Client: The target is a nucleotidyltransferase domain-containing protein from Cytophagales: MTSLQQITSEFKQSMLRLYGDQLAQVILYGSYARGDYNAESDVDLAVVLHIERVERWREVERIAPVVVDLSVKYNCLISPIVLEASRLNGSQNLFIRHVRQEGIAL

My starting antibody Fv is: VH: QVQLVQSGAEVQKPGASVKVSCKASGYISRRYLINWVRQATGQGLEWMGWMWPRLGLIGYAQKFQGRVTLTRNTSISTAYMELTSLRSEDTAVYYCATSNLKSPETLLLLNYWGQGTLVTVSS VL: DIQLTQSPSSLSASVGDSVTITCRASQGISSALAWYQQRPGKVPEVLIYAASSLQSGVPSRFSGSGSGTDFTLTISSLQPEDVATYYCQKTNNYDGTFGQGTRLEIK

Co-folded model of the target and the binder:
Amino acid sequence: MTSLQQITSEFKQSMLRLYGDQLAQVILYGSYARGDYNAESDVDLAVVLHIERVERWREVERIAPVVVDLSVKYNCLISPIVLEASRLNGSQNLFIRHVRQEGIAL
Amino acid sequence: QVQLVQSGAEVQKPGASVKVSCKASGYISRRYLINWVRQATGQGLEWMGWMWPRLGLIGYAQKFQGRVTLTRNTSISTAYMELTSLRSEDTAVYYCATSNLKSPETLLLLNYWGQGTLVTVSS
Amino acid sequence: DIQLTQSPSSLSASVGDSVTITCRASQGISSALAWYQQRPGKVPEVLIYAASSLQSGVPSRFSGSGSGTDFTLTISSLQPEDVATYYCQKTNNYDGTFGQGTRLEIK
């Protein structure tokens, strides 16, 4: 049980190392962004990329070592998603709209 | 304290696919991982890959990349391993086994094993 | 990909003997090595984890040592029930590769 700021900072730094200029942003959303989390809550993180078409499961496989390492290190459960910057900005999908509206850019 | 029960033995033709299930019961930690290991008759153990079922995160051994697919259905606590383009050398017992996110040095330590599923590929 | 090479591939020894099995990693793995026992017809079971830590319920005649690339499993005062194949396994960094195994027989 460590500071959320440490977890999100290390995650963002790892995404910068993996993706470089392809990384548009990392967004904290869900209960940690709203402030209504509990001990069972995941740390919900969106990895937003400047890639025209994201193959979600390929990118999740690429980031999996970081997610596992940080989840072990901080005794937490990190829950990532990966999406295109264009989809974040333009989609009317209810989930993406919630990420856009309640998310905290890191 | 987790128990793993696998699906029954399978006989398949070369070129076919097989999907083995592994149902977990007992206390299932949010931190547990499912690993898949196979063993041909009289041969050694081959680690095939891992999955974190809670989040659907997956890693594959390089030898099996492209032929193995790991999936899960969390509502019934079941993991699946599918192996495609079967060959006679794929004849083996396939095991699921648990590890957990306890420490970096024991991440893939296989504490609890399923009973094994014999897959026979014969022409 | 890492390679783990066990030596010897097989051995035969008498009850009461002490035997040593080695596992060499192709690159350093710190202490992230486990030893398993697989008795005939049974699933593998953990003996040693983190190179030298004895799994609960495993007899103290089993011991492990080493770090980096060179690891050893020692079985002192062999018993008839120790007839098995023994495997080392790398347990870190998302590569759970096994050694090829060492078959132990009692004469």

Where do they meet?

Consultant: At a hydrophobic helical stretch of the target from V60 to V72, the neighboring strand from L77 to P80, and loops carrying E40, D42, N75 and C76. Numbering is sequential along each chain, and I label antibody residues heavy-chain or light-chain. All structures and binding effects here come from computational prediction rather than laboratory measurement.

Client: Briefly, what does heavy-chain S103N do to binding?

Consultant: It has no predicted effect. Serine and asparagine both only graze target V72, so the starting design remains the parent.

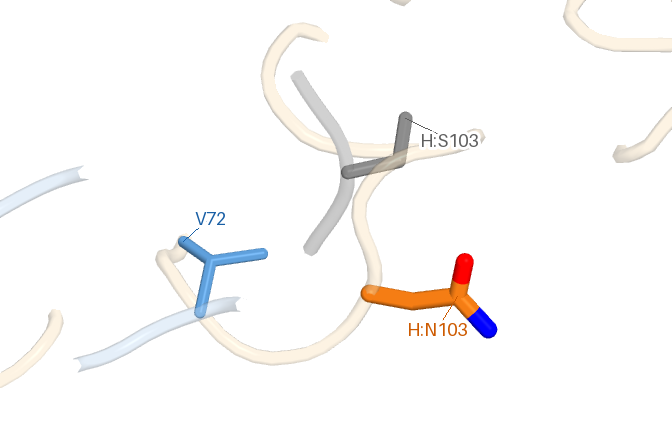
Heavy-chain S103N near target V72, with the old side chain in gray, the new one in orange and target residues in blue. Throughout, dashed lines are the polar contacts of just the one model drawn; a bond that most other predictions lack is treated as absent in the text.

Client: Is heavy-chain L107D likely to strengthen binding?

Consultant: No, it probably weakens it. Leucine rests against target V68, whereas the aspartate candidate has no reliable pose. Burying a charge against valine is presumably costly.

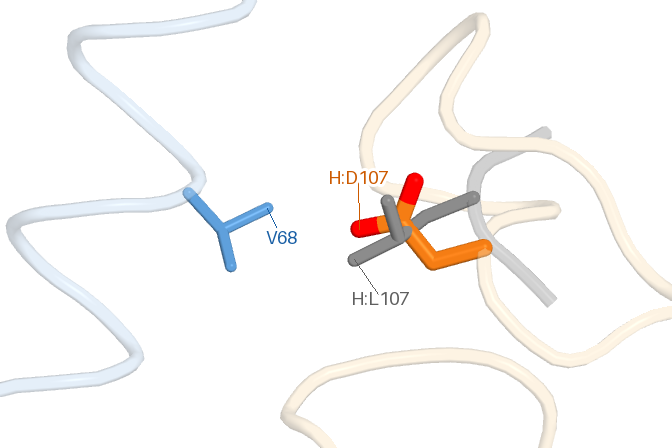
Heavy-chain L107D beside target V68.

Client: Will heavy-chain L101H let the binder engage the target more strongly?

Consultant: No, less strongly, by prediction. Leucine covers target V68 and V72, and histidine leaves the pose uncertain. A polar ring may suit these valines poorly.

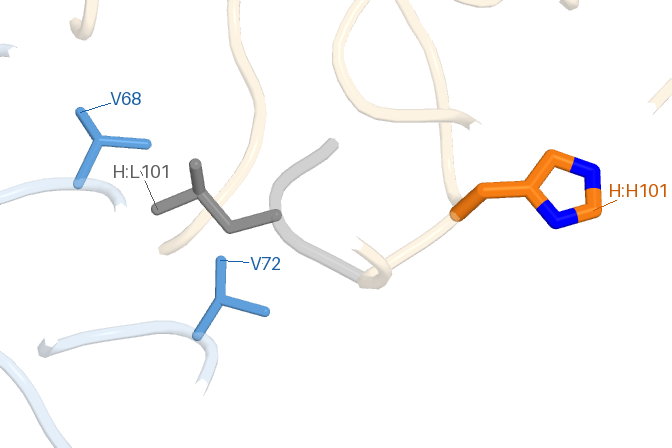
Heavy-chain L101H, overlaid on the parent's pose, with target V68 and V72.

Client: What about heavy-chain R54Y?

Consultant: It improves predicted binding and becomes the parent. Arginine pairs with target D42 and lies against L77; tyrosine instead hydrogen-bonds to S79. The pose shifts, trading several other contacts, so the new bond may be only part of the reason.

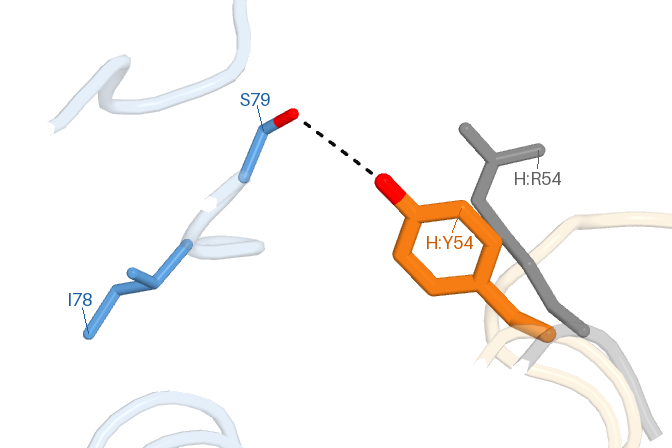
Heavy-chain R54Y with target I78 and S79, the old binder overlaid on the new pose.

Client: Is heavy-chain R30M+R31E+P104A likely to strengthen binding?

Consultant: No, it probably weakens it greatly. In the parent, these positions supply a salt bridge to target D42, a hydrogen bond to N75 and packing against V72. The candidate has no dependable pose. Losing positive charge near an acidic loop is a plausible cause, but no edit is isolated.

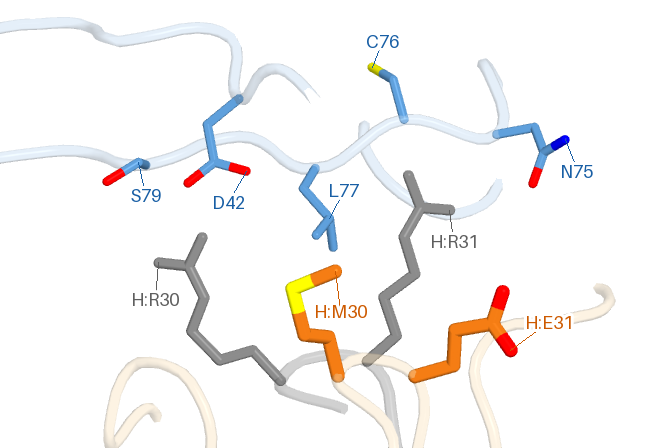
Heavy-chain R30M+R31E with target D42, N75, C76, L77 and S79.

Client: Will heavy-chain Y54E+S103F+P104Q make it engage more strongly?

Consultant: No, about as strongly in the model. Glutamate gives up the hydrogen bond to target S79 and leans on L77, phenylalanine still just brushes V72, and glutamine swaps V72 packing for a hydrogen bond to D69. The pose shifts and gains may offset losses. The parent stays.

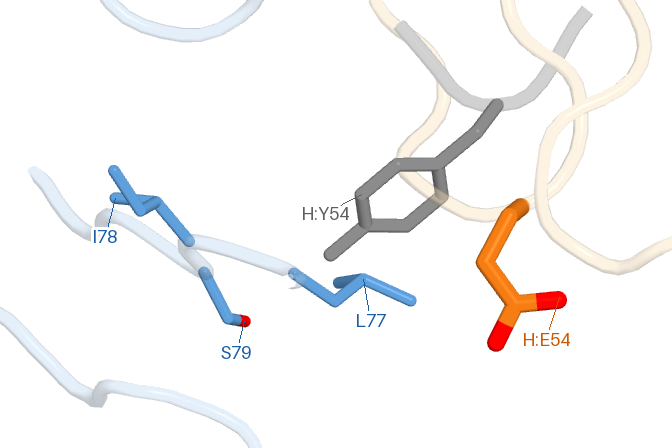
Heavy-chain Y54E with target L77, I78 and S79.

Client: What does heavy-chain R30Y do to binding?

Consultant: It sharply impairs predicted binding. Arginine forms a salt bridge with target D42 and touches L77, while tyrosine yields no trustworthy pose. A neutral ring apparently cannot replace that charge pairing.

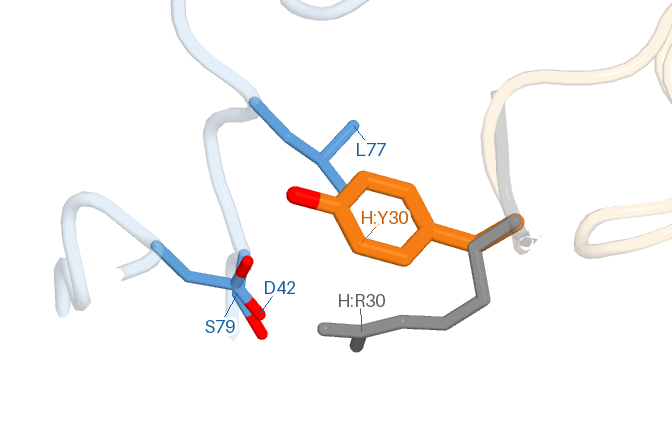
Heavy-chain R30Y, overlaid on the parent's pose, with target D42, L77 and S79.

Client: Is heavy-chain L55N likely to strengthen binding?

Consultant: Yes, likely by a large margin, and it becomes the parent. Leucine touches target V60, A64, V67 and P80. Asparagine keeps P80 and hydrogen-bonds to the backbone of I78, suggesting that this strand offers a polar group leucine cannot satisfy. As the pose shifts, heavy-chain R30 and R31 regain bonds to the backbone of target E40 and S71, though heavy-chain Y54 loses its bond to S79.

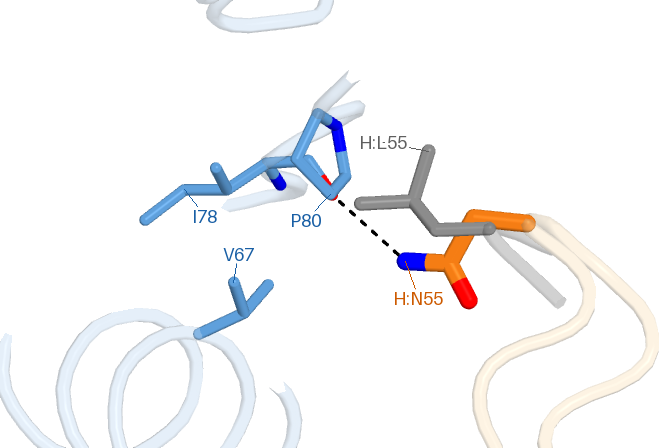
Heavy-chain L55N with target V67, I78 and P80, the old binder overlaid on the new pose.

Client: Will heavy-chain L57Y+S103N plus light-chain Y94L give stronger engagement?

Consultant: No, weaker engagement is expected. The new tyrosine adds contact with target I63 and bonds to the P80 backbone, and asparagine again only skims V72. But the light-chain leucine cannot make tyrosine's hydrogen bonds to target P65 and D69, and heavy-chain N55 loses its bond to I78. Either loss could contribute.

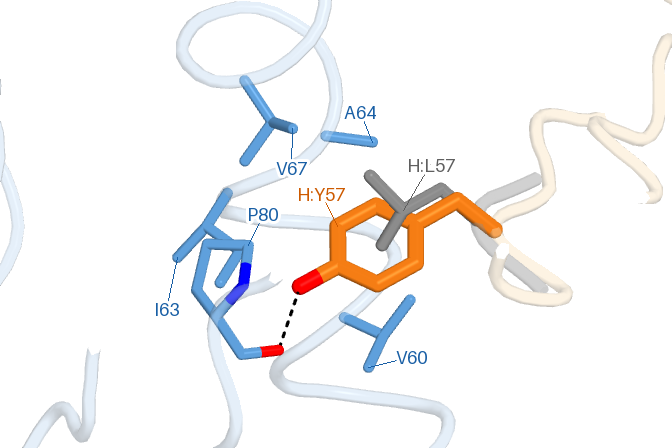
Heavy-chain L57Y with target V60, I63, A64, V67 and P80.

Client: And heavy-chain Y54E+I58P+L101M?

Consultant: That improves predicted binding, and all three edits enter the parent. Methionine reaches target V68 as well as V72, where leucine now touches only V72. Proline largely gives up isoleucine's contact with target E61. Glutamate keeps L77 contact but replaces a hydrogen bond to D42 with a nearby like charge. Better valine coverage might outweigh that, though no edit can be credited alone.

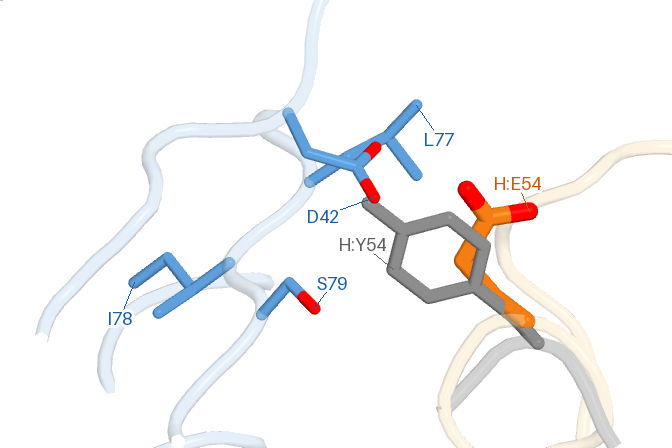
Heavy-chain Y54E with target D42, L77, I78 and S79.

Client: Is heavy-chain P104R likely to strengthen binding?

Consultant: No, it probably weakens it severely. Proline sits against target V72. Arginine gains a salt bridge to D69 but approaches the positive K73, and light-chain Y94 loses its hydrogen bonds to D69. The new pairing may come at the expense of an existing one.

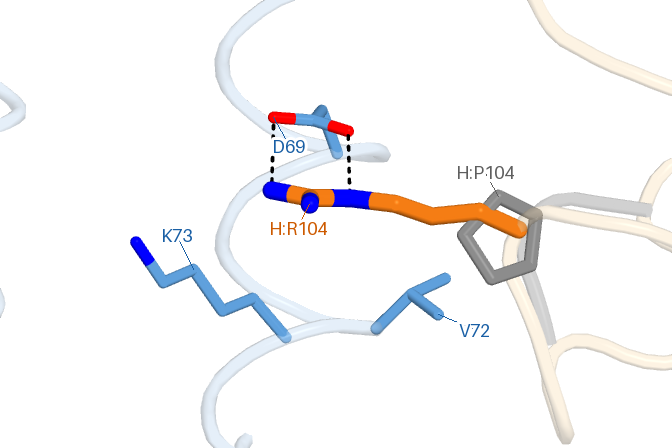
Heavy-chain P104R with target D69, V72 and K73.

Client: Will heavy-chain L57F make the binder hold more strongly?

Consultant: No, far less strongly, by prediction. Phenylalanine keeps leucine's contacts with target V60, A64, V67 and P80 and adds I63. Yet heavy-chain N55 loses its bond to the I78 backbone, as in the candidate with tyrosine here. A bulky ring may push that neighbor out of place.

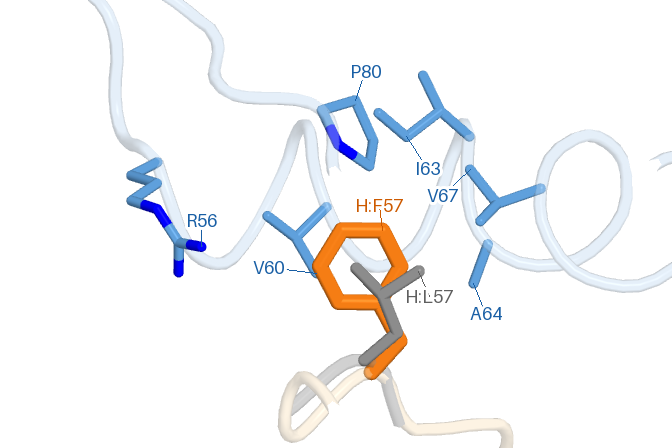
Heavy-chain L57F with target V60, I63, A64, V67 and P80.

Client: Briefly, heavy-chain R30H and binding?

Consultant: The prediction is much worse. Histidine still touches target L77, but loses the salt bridges to E40 and D42 and the bond to the E40 backbone. It is shorter and mostly uncharged, which probably explains the loss.

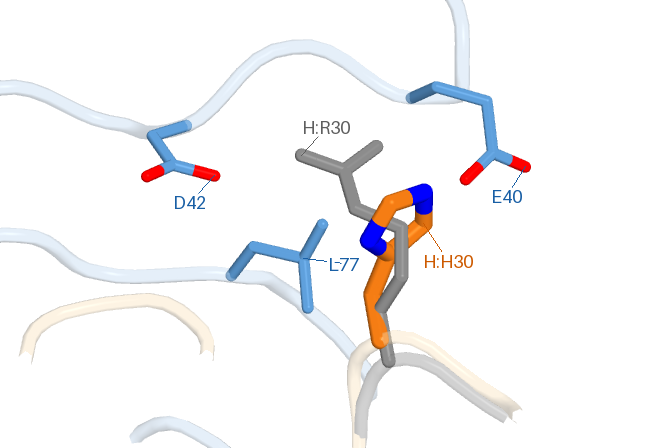
Heavy-chain R30H with target E40, D42 and L77.

Client: Is heavy-chain P104R+N111L plus light-chain N93D likely to strengthen binding?

Consultant: No, it is probably neutral, so the parent stays. This time arginine pairs with target D69 while keeping V72 contact, and light-chain Y94 retains its bonds. The other two positions make no steady target contact before or after, so why arginine fits differently here is unclear.

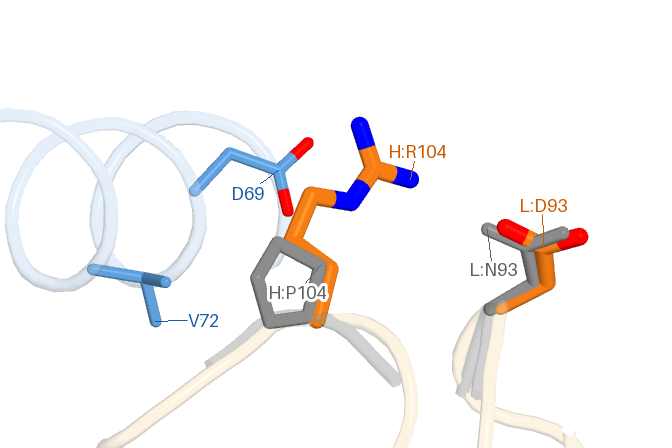
Heavy-chain P104R and light-chain N93D with target D69 and V72.

Client: Will light-chain N93D alone make it engage more strongly?

Consultant: No, the model has it engaging much less strongly. Neither asparagine nor aspartate touches the target consistently, and the contacts do not explain the drop. Edits evidently need not add up, since this one and heavy-chain P104R both belong to the neutral combination.

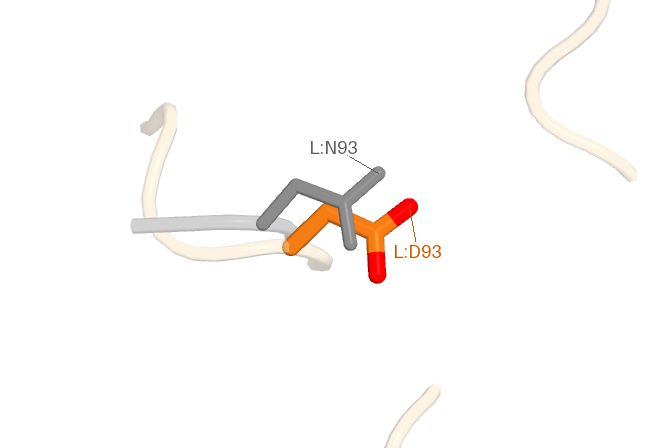
Light-chain N93D, with no target residue close enough to be drawn.

Client: What is the effect of heavy-chain R31Y?

Consultant: It greatly impairs predicted binding. Arginine hydrogen-bonds to target N75 and the S71 backbone. Tyrosine keeps contact with C76 and L77 and bonds to the L77 backbone, but loses those original bonds. Arginine's flexible reach and multiple donors seem better suited to this spot.

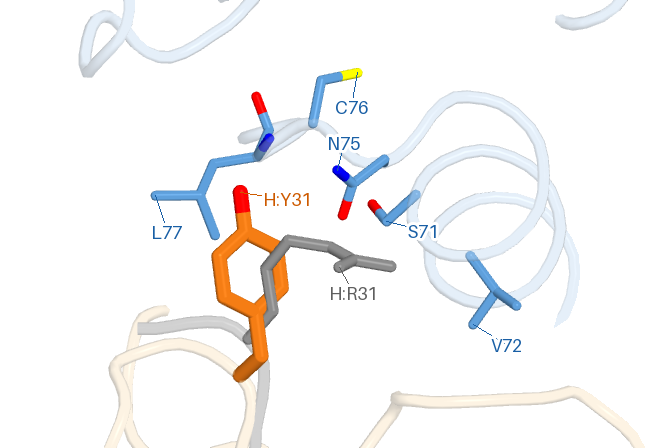
Heavy-chain R31Y with target S71, V72, N75, C76 and L77.

Client: Is heavy-chain R30F likely to strengthen binding?

Consultant: No, it probably weakens it a great deal, and no convincing pose emerges. Phenylalanine has neither charge nor side-chain donors to offer target E40 and D42. Together with tyrosine and histidine, it suggests that this position needs arginine's positive tip.

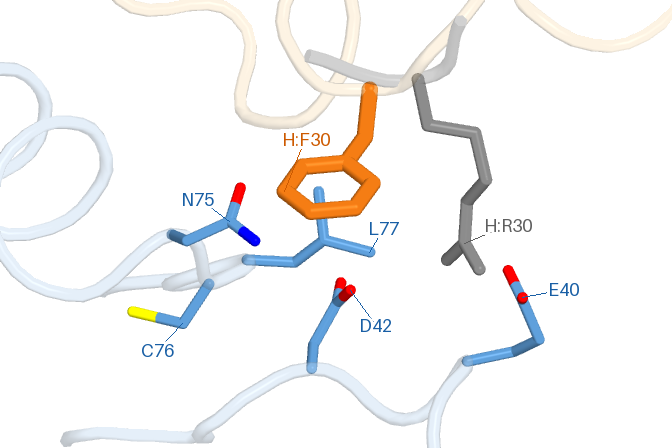
Heavy-chain R30F, overlaid on the parent's pose, with target E40, D42, N75, C76 and L77.

Client: Will light-chain Y94V give stronger engagement?

Consultant: No, it is predicted to be weaker. Like the earlier leucine, valine still touches target P65 and V68 but drops the hydrogen bonds to P65 and D69. Heavy-chain N55 also loses its bond to I78. Hydrophobic contact alone seems insufficient here.

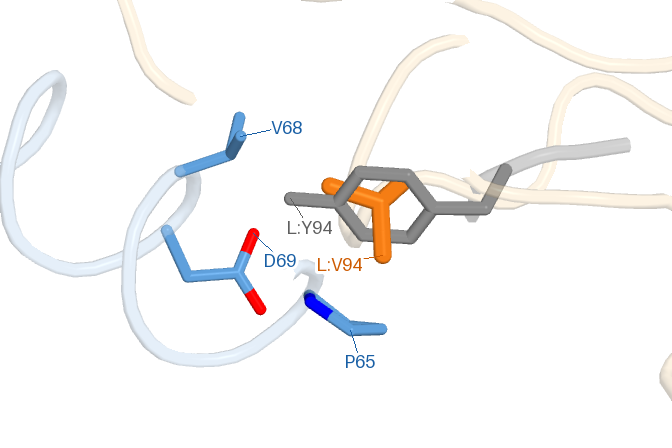
Light-chain Y94V with target P65, V68 and D69.

Client: Which design comes out best overall?

Consultant: The one carrying heavy-chain R54E+L55N+I58P+L101M relative to the start. Its predicted binding is far better, and its modelled interface is confident. The sequence is: VH: QVQLVQSGAEVQKPGASVKVSCKASGYISRRYLINWVRQATGQGLEWMGWMWPENGLPGYAQKFQGRVTLTRNTSISTAYMELTSLRSEDTAVYYCATSNMKSPETLLLLNYWGQGTLVTVSS VL: DIQLTQSPSSLSASVGDSVTITCRASQGISSALAWYQQRPGKVPEVLIYAASSLQSGVPSRFSGSGSGTDFTLTISSLQPEDVATYYCQKTNNYDGTFGQGTRLEIK

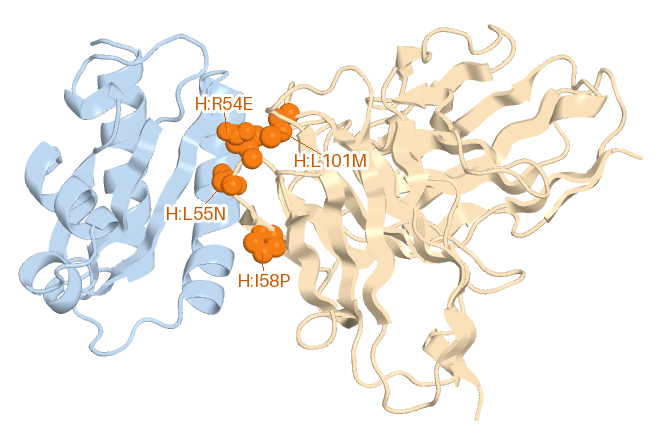
The whole final complex, with the target in pale blue, the binder in pale orange and side chains that differ from the start as orange spheres.

Client: So what does this target want from a binder?

Consultant: The predictions favor a hydrophobic center held by well-placed polar contacts. They favor arginine at heavy-chain 30 for target E40 and D42, and at heavy-chain 31 for S71 and N75. Asparagine at heavy-chain 55, bonding to the target I78 backbone, gives the largest predicted gain from a single edit. Light-chain tyrosine 94 supplies both packing and hydrogen bonds around target P65 and D69.

For the target helix, they favor nonpolar side chains: leucine at heavy-chain 57 and 107, methionine or leucine at 101, and proline at 104, alongside the unedited tryptophans at 50 and 52. Heavy-chain 103 appears tolerant, and 54 does not need its original salt bridge.

They disfavor rings at heavy-chain 30, 31 and 57, aspartate at 107, histidine at 101, and aliphatic replacements for light-chain Y94. Heavy-chain P104R and light-chain N93D each fare badly alone. Above all, avoid an added contact that costs an established hydrogen bond nearby.